# Designing a minibinder against toluene tolerance protein Ttg2F

The target was toluene tolerance protein Ttg2F from Gammaproteobacteria.

Target sequence: MQTDHIEQRLSEHFPESDVAVSGDGSHFDVRVVSAAFAGLRAVKRQQLVYAAVNDWIRDGSLHAINIKAITPEEAQA

Starting binder: SLRREAANELKKILKEAESGPVDDSIFEKLQNVLEKFKASEEALIILEITIYNFLMALEESPQAAINAIKEGIRKLEQ

Modelled complex:
């Protein structure tokens, strides 16, 4: 799995978001900045991001990601 | 071993989840275990999968999320 593929999928899933993905092919750090997270608690934000890549996790193409899911207002700090 | 130590930490979280709500607090504790054992590649992979399974199972029910923790413990102890 490549970082560009994850970034593209997440950008498509979260329109008008800022997405950054880094990693070494085994472990990925994912940062998603989206207004969609406003008012959502941490568990729900995680669930929304995982929903975008669930098929890859289930088939083994992507086995683990570390997600930071924040709003644009939170990102300005 | 680091895997066994991680399993012991998950057992503490499991006991708490079985006696109270399965919510953001439980999720945060799972993430803390992942950070604590981040240096062990074997434990890290299992913990990351465990957290993913926990989050997905929680959409179904609190008991399904508890079962995901139990599965993570079993994998760590193998």
């Amino acid at each position: 799995m490549q970082t560009d593929h994850i970034e593209q999928r997440l950008s498509e899933h979260f329109p008008e978001s800022d997405v950054a993905v880094s990693g070494d092919g085994s472990h990925f750090d994912v940062r998603v900045v989206s207004a969609a997270f406003a008012g959502l608690r941490a568990v729900k934000r995680q669930q929304l991001v995982y929903a975008a890549v669930n098929d890859w996790i289930r088939d083994g193409s992507l086995h683990a990601i570390n997600i930071k899911a924040i709003t644009p207002e939170e990102a300005q700090a | 071993s680091l895997r066994r130590e991680a399993a012991n930490e998950l057992k503490k979280i499991l006991k708490e989840a079985e006696s109270g709500p399965v919510d953001d607090s439980i999720f945060e504790k799972l993430q803390n275990v992942l950070e604590k054992f981040k240096a062990s590649e074997e434990a890290l992979i299992i913990l990351e999968i465990t957290i993913y399974n926990f989050l997905m199972a929680l959409e179904e029910s609190p008991q399904a999320a508890i079962n995901a923790i139990k599965e993570g413990i079993r994998k760590l102890e193998q």

All structures and binding outcomes described here were computed, and none was measured.

## 1. Phe27Val/Glu41Phe

The Phe27Val/Glu41Phe mutant was predicted to bind less tightly than the starting design, which remained the current lead. Phe27, on binder helix 2, had rested against target Ala42, Val43 and Gln46, while Glu41, on helix 3, had grazed target His27. Valine may have been too small to replace the ring, but the mutant could not be placed reliably.

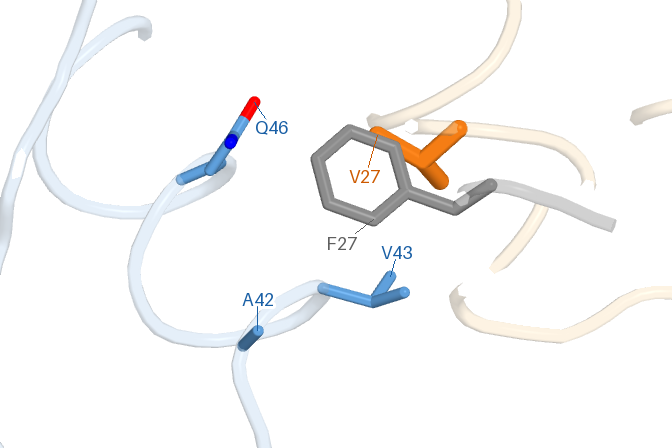
Phe27Val is shown with the old side chain in gray, the new in orange, and target Ala42, Val43 and Gln46 in blue. Each close-up shows one of several predicted models, with close polar atoms joined by dashes; the description keeps to bonds found in a majority of the models.

## 2. Glu48Met/Leu58Ser

The model output for Glu48Met/Leu58Ser was impaired binding. On binder helix 3, Glu48 had hydrogen-bonded to target His27 and touched target Ala64, while Leu58 had skimmed the surface. Methionine would be a poor partner for that bond, although no dependable structure emerged to confirm this.

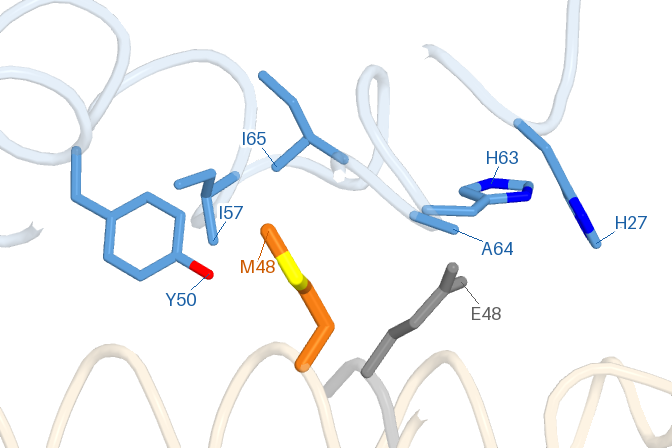
Glu48Met is shown near target His27, Ala64 and Ile65.

## 3. Asp24Asn/Glu48Asp

Given Asp24Asn/Glu48Asp, the binder was expected to bind worse. Asp24, on binder helix 2, had formed a salt bridge with target Arg41. Asparagine removed that charge, and aspartate at 48 shortened the reach toward target His27. With the pose uncertain, either could have been responsible.

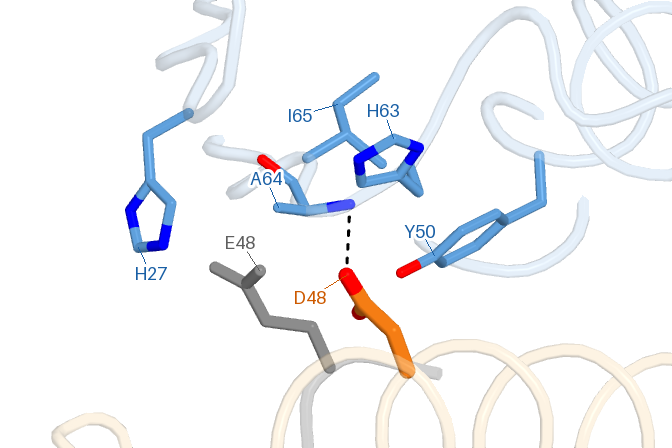
Glu48Asp appears beside target His27, His63 and Ala64.

## 4. Met56Leu/Leu58His

The Met56Leu/Leu58His mutant was predicted to bind less tightly than the current lead. Binder Met56 had leaned on target Gln47, and binder Leu58 had brushed target Val43 and Gln47. These modest contacts offered no clear explanation, and the mutant's placement was unresolved.

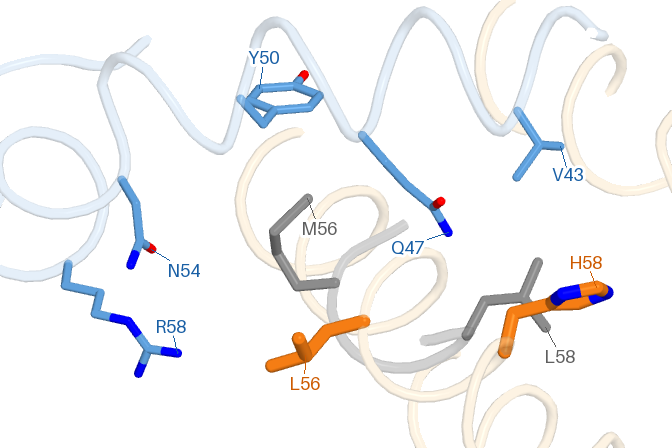
Met56Leu/Leu58His is shown with target Val43, Gln47 and Tyr50.

## 5. Asp24Ser/Tyr52Ile

For Asp24Ser/Tyr52Ile, the model indicated impaired binding. Tyr52, on binder helix 3, had lain against target Tyr50 and Ile57 and hydrogen-bonded to target Asn54. Isoleucine could not make that bond, nor serine the salt bridge to target Arg41. Either loss might have mattered, but no trustworthy pose was obtained.

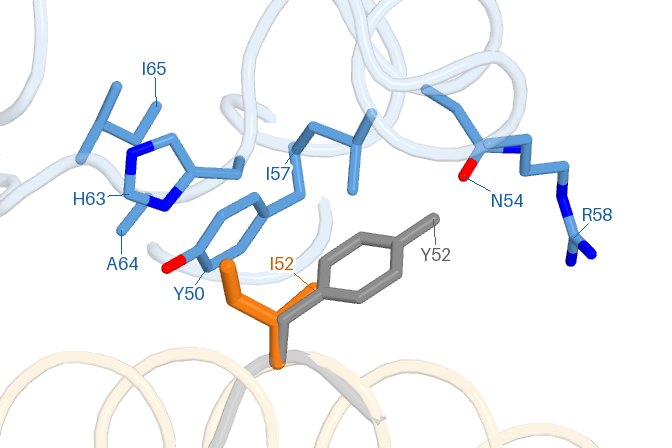
Tyr52Ile is laid onto the earlier pose, near target Tyr50, Asn54 and Ile57.

## 6. Glu48Leu/Tyr52Arg

With Glu48Leu/Tyr52Arg, the binder was expected to bind far better, and this mutant became the current lead. Binder Leu48 gave up glutamate's hydrogen bond but nestled against target His27, Ala64, Ile65 and Asn66, suggesting that this patch suited a nonpolar side chain. Binder Arg52 preserved the packing with target Tyr50 and Ile57 and hydrogen-bonded to the backbone of target His63 instead of to Asn54. Its long stem and polar tip plausibly served both roles.

Elsewhere, binder Glu41 gained a hydrogen bond to target Ser26, and binder Met56 left target Gln47. Neither substitution could be credited alone.

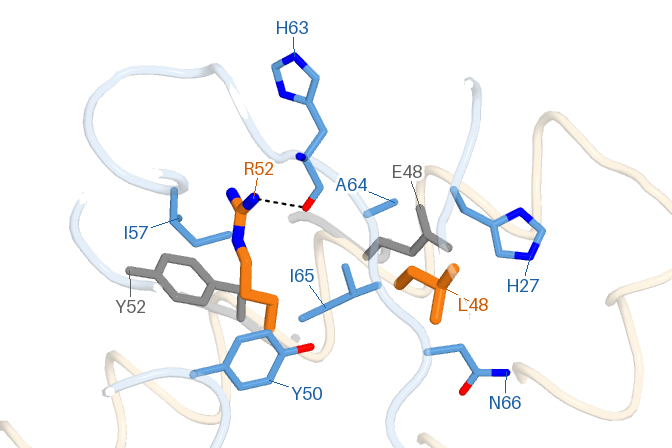
Glu48Leu/Tyr52Arg is shown among target His27, Tyr50, Ile57 and His63 through Asn66.

## 7. Ile49His/Arg52Leu

The Ile49His/Arg52Leu mutant was predicted to bind less tightly than the current lead. Binder residue 49 moved from target His63 to Ile57 and Arg58, bonding to the Ile57 backbone. Binder Leu52 still met target Tyr50 and Ile57 but lacked arginine's hydrogen bond. The binder shifted, separating its Asp24 from target Arg41 and its Phe27 from target Ala42. New hydrogen bonds elsewhere apparently did not compensate.

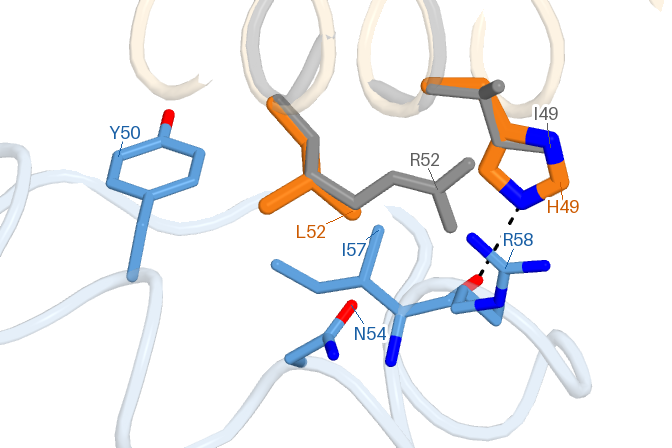
Ile49His/Arg52Leu is shown near target Tyr50, Ile57 and Arg58, with the old binder laid onto the new pose.

## 8. Glu41Lys/Glu60Asp

The model output for Glu41Lys/Glu60Asp was greatly impaired binding. Binder Glu41 had hydrogen-bonded to target Ser26 and His27, whereas the lysine lay against target His63. Binder residue 60 made no lasting contact in either form. The pose shifted, loosening the binder's Asp24, Phe27 and Leu48 contacts, so the cost may have reflected the whole rearrangement.

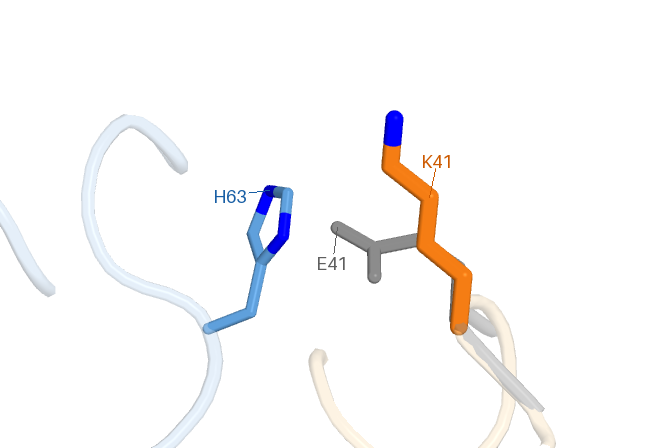
Glu41Lys is shown by target His63, with the old binder laid onto the new pose.

## 9. Ile45Leu/Leu58Phe

Given Ile45Leu/Leu58Phe, the binder was expected to bind far worse. Its residue 45 still touched target Ser26, and its Phe58 now pressed against target Val43. Binder Met56 gained contact with target Tyr50, while binder Glu59 lost target Gln47. These small changes did not explain so large a drop.

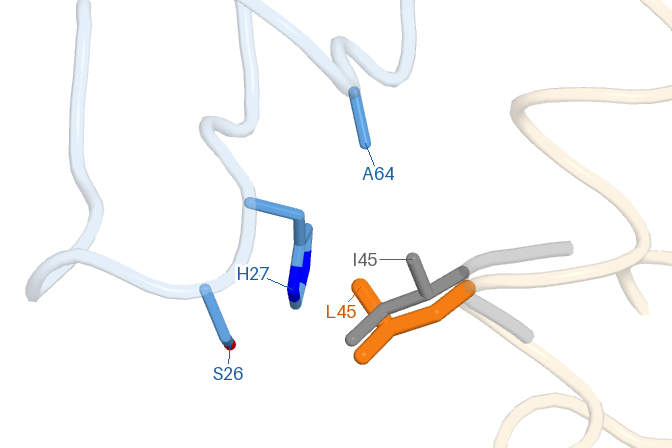
Ile45Leu appears with target Ser26, His27 and Ala64.

## 10. Glu41Lys/Leu44Ala/Glu59Leu/Arg74Lys

The Glu41Lys/Leu44Ala/Glu59Leu/Arg74Lys mutant was predicted to bind much less tightly than the current lead. Binder residues 41 and 44 both let go of the target, and binder Leu48 lost target His27 and Ile65. Binder Leu59 kept glutamate's contact with target Gln47, while residue 74, on helix 4, stayed outside the interface. Weakened packing around target His27 was a plausible cause.

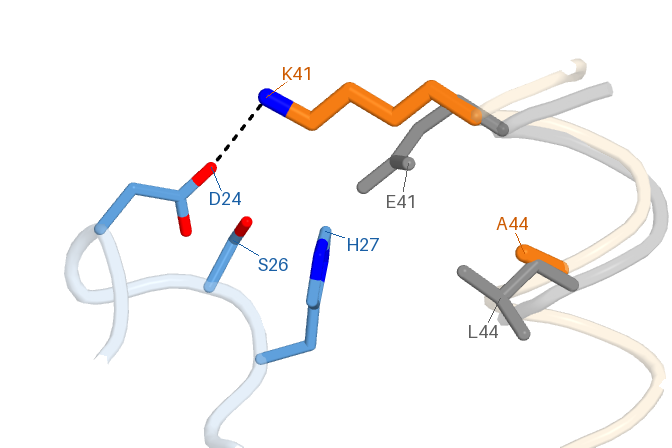
Glu41Lys/Leu44Ala is shown near target Asp24, Ser26 and His27.

## 11. Leu34Met/Leu48Thr

For Leu34Met/Leu48Thr, the model indicated severely impaired binding. Met34, on binder helix 2, engaged target Asn66 more fully than leucine had. Binder Thr48, however, reached only target His63 and Ala64, and hydrogen bonds from binder Glu41 and Arg52 were lost. The smaller, more polar threonine probably covered leucine's patch poorly.

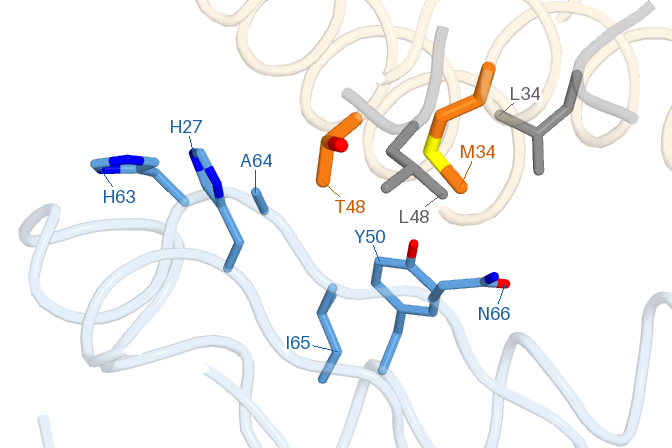
Leu34Met/Leu48Thr is shown with target His27 and His63 through Asn66.

## 12. Leu44Phe/Arg52Pro

With Leu44Phe/Arg52Pro, the binder was expected to bind far worse. No reliable complex emerged. Proline removed the side chain that had spanned target Tyr50, Ile57 and His63, and it may have distorted binder helix 3. Phenylalanine also added bulk where binder Leu44 had met target His27.

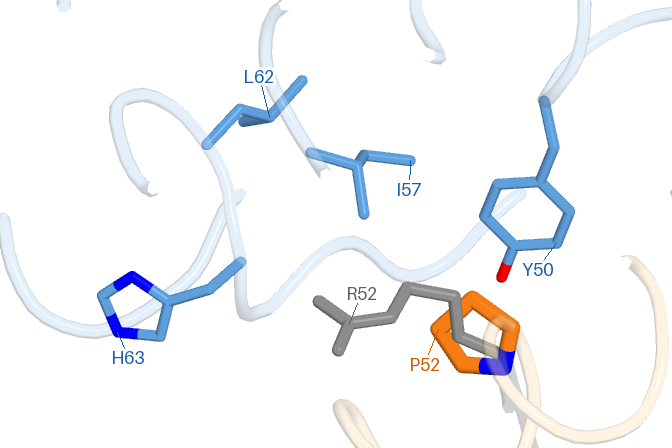
Arg52Pro appears beside target Tyr50, Ile57, Leu62 and His63.

## 13. Ile49Leu/Arg52Tyr

The Ile49Leu/Arg52Tyr mutant was predicted to bind much less tightly than the current lead. The restored tyrosine contacted target Tyr50, Asn54 and Ile57, but both substituted positions lost target His63. The binder shifted, pulling its Asp24 from target Arg41. This suggested that binder Leu48 needed suitable neighbors, though the effects at 49 and 52 could not be separated.

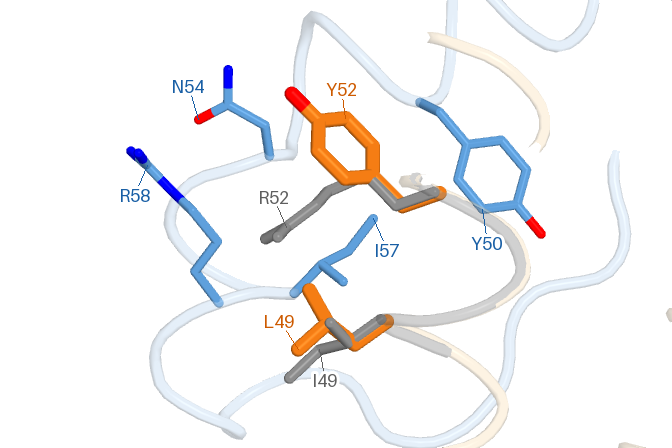
Ile49Leu/Arg52Tyr is shown near target Tyr50, Asn54 and Ile57, with the old binder laid onto the new pose.

## 14. Asp24Val/Ile49Tyr/Arg52Lys/Glu59Gln

The model output for Asp24Val/Ile49Tyr/Arg52Lys/Glu59Gln was greatly impaired binding. Valine removed the charge facing target Arg41, tyrosine added bulk by target His63, and glutamine neutralized the side chain by target Gln47. Lysine kept arginine's charge but lacked its broad hydrogen-bonding tip. Without a credible pose, the cause stayed open.

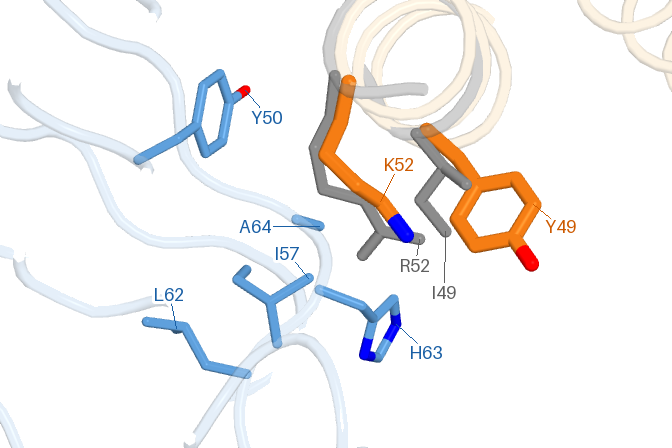
Ile49Tyr/Arg52Lys is shown with target Tyr50, Ile57 and His63.

## 15. Leu34Lys/Glu41Lys/Glu59Leu/Glu71Gln

Given Leu34Lys/Glu41Lys/Glu59Leu/Glu71Gln, the binder was expected to bind better, and this mutant became the current lead. Binder Lys34 packed against and hydrogen-bonded to target Asn66, which leucine had only grazed. Binder Lys41 traded hydrogen bonds with target Ser26 and His27 for a salt bridge with target Asp24. Binder Leu59 stayed on target Gln47, binder Gln71 made no stable contact, and the binder's own Asp24 gained a bond to the backbone of target Val43.

Glu41Lys had appeared in mutants 8 and 10, and Glu59Leu in mutant 10, with poor predictions, so any benefit from them seemed to depend on context.

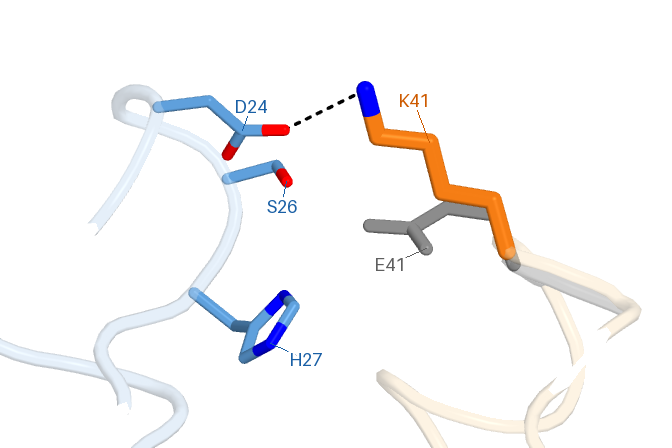
Glu41Lys is shown near target Asp24, Ser26 and His27.

## 16. Asp23Thr/Gln31Met/Arg52Gln/Leu58Val

The Asp23Thr/Gln31Met/Arg52Gln/Leu58Val mutant was predicted to bind much less tightly than the current lead. Binder positions 23, 31 and 58 had made only glancing contacts. Binder Gln52 still lay on target Tyr50 and Ile57 but missed the His63 backbone, and binder Asp24 lost its backbone bonds to target Ala42 and Val43. The missing hydrogen bonds may explain the decline.

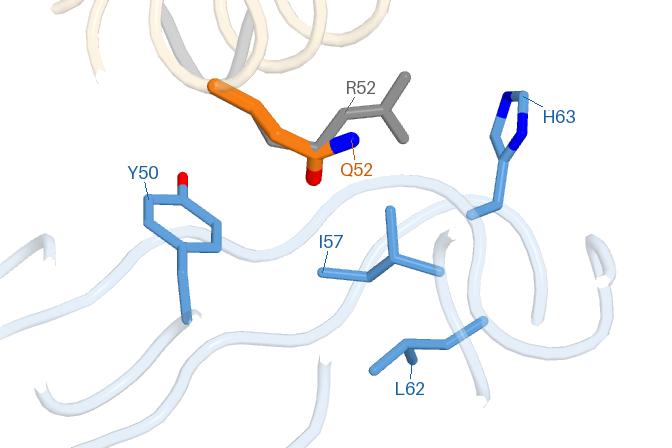
Arg52Gln appears with target Tyr50, Ile57, Leu62 and His63.

## 17. Phe27Val/Lys34Ile

For Phe27Val/Lys34Ile, the model indicated severely impaired binding. Binder Val27 retained target Val43 but lost Ala42 and Gln46, while binder Ile34 no longer held target Asn66. Binder Asp24 also lost contacts. As in mutant 1, valine seemed too small, though it was never tested alone.

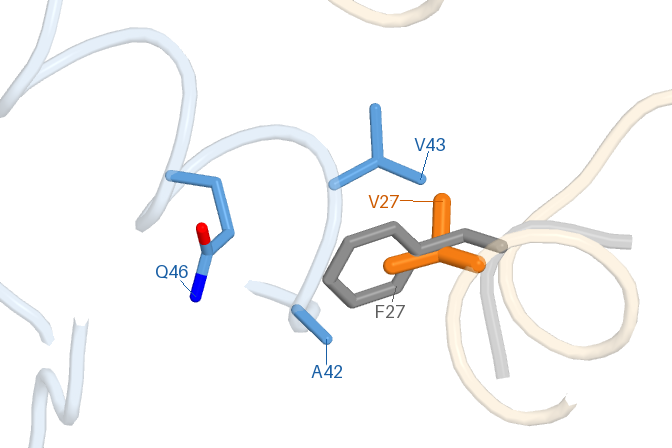
Phe27Val is shown beside target Ala42, Val43 and Gln46.

## 18. Asp24Glu/Gln31Ser/Leu48Lys/Arg52Val

With Asp24Glu/Gln31Ser/Leu48Lys/Arg52Val, the binder was expected to bind far worse. Lysine brought a charge where leucine had covered target Ala64 and Ile65, valine could not bond to target His63, and glutamate lengthened the partner of target Arg41. Binder residue 31 had been peripheral. Several changes could have contributed, and the pose was indeterminate.

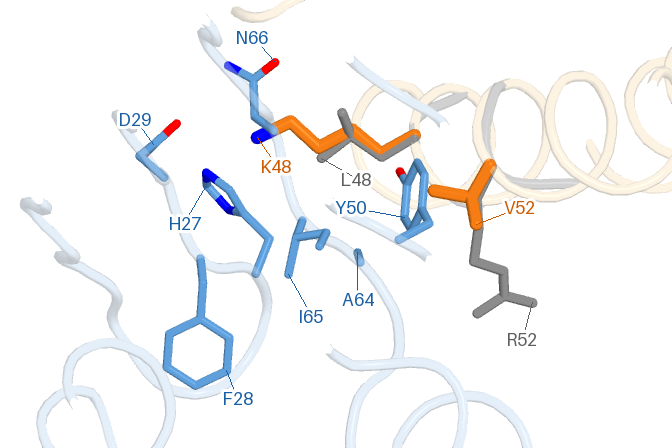
Leu48Lys/Arg52Val is laid onto the earlier pose, near target His27, Tyr50, Ala64 and Ile65.

## 19. Gln31Lys/Leu55Val

The Gln31Lys/Leu55Val mutant was predicted to bind about as tightly as the current lead and was not carried forward. Binder Val55 lost target Val43 but kept target Gln46, Tyr50 and the backbone hydrogen bond with Gln47. Binder Lys31 made no persistent contact. New packing by binder Met56 and Leu58, on target Gln47 and Val43 respectively, may have offset the smaller side chain.

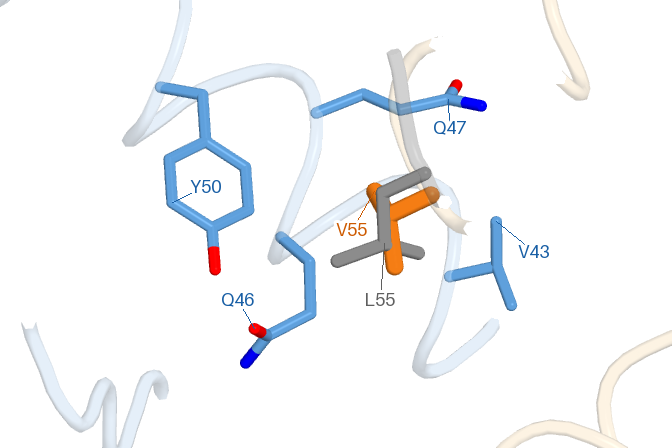
Leu55Val is shown with target Val43, Gln46, Gln47 and Tyr50.

## What the predictions favored

The best design overall was mutant 15, which carried Leu34Lys/Glu41Lys/Glu48Leu/Tyr52Arg/Glu59Leu/Glu71Gln. It had a confidently modelled interface and was predicted to bind far better than the starting design.

Final binder: SLRREAANELKKILKEAESGPVDDSIFEKLQNVKEKFKASKEALIILLITIRNFLMALLESPQAAINAIKQGIRKLEQ

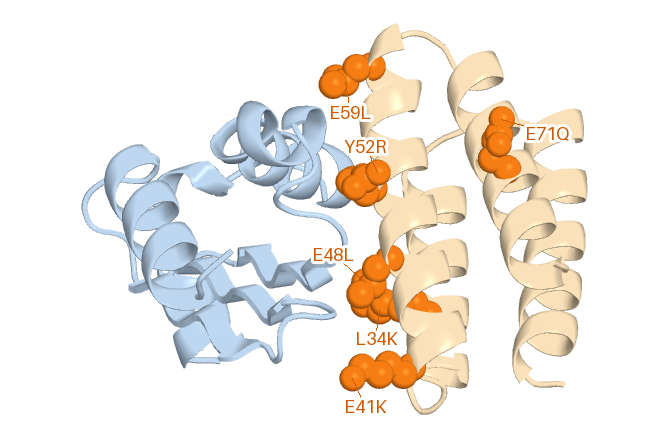
The final complex is shown with the target in pale blue, the binder in pale orange and the substituted side chains as orange spheres.

On binder helix 3, the predictions favored nonpolar leucine at 48, against target His27 and the Ala64 to Asn66 strand, together with arginine at 52, lying across target Tyr50 and Ile57 to reach the His63 backbone. Nonpolar residues at binder positions 45, 49 and 55 surrounded this pair, and 55 tolerated valine in one combination.

On binder helix 2, they favored aspartate at 24 for target Arg41 and the adjacent backbone, and phenylalanine at 27 for target Ala42, Val43 and Gln46. Binder lysines at 34 and 41, facing target Asn66 and Asp24, were favored as part of a set.

Because substitutions always came in groups, the warnings were tentative. The predictions argued against removing the charge at binder position 24, shrinking 27 or 44, placing a polar or charged residue at 48, and replacing Arg52. They also disfavored combinations that shifted the binder away from target Arg41 and Ala42, even when new hydrogen bonds formed.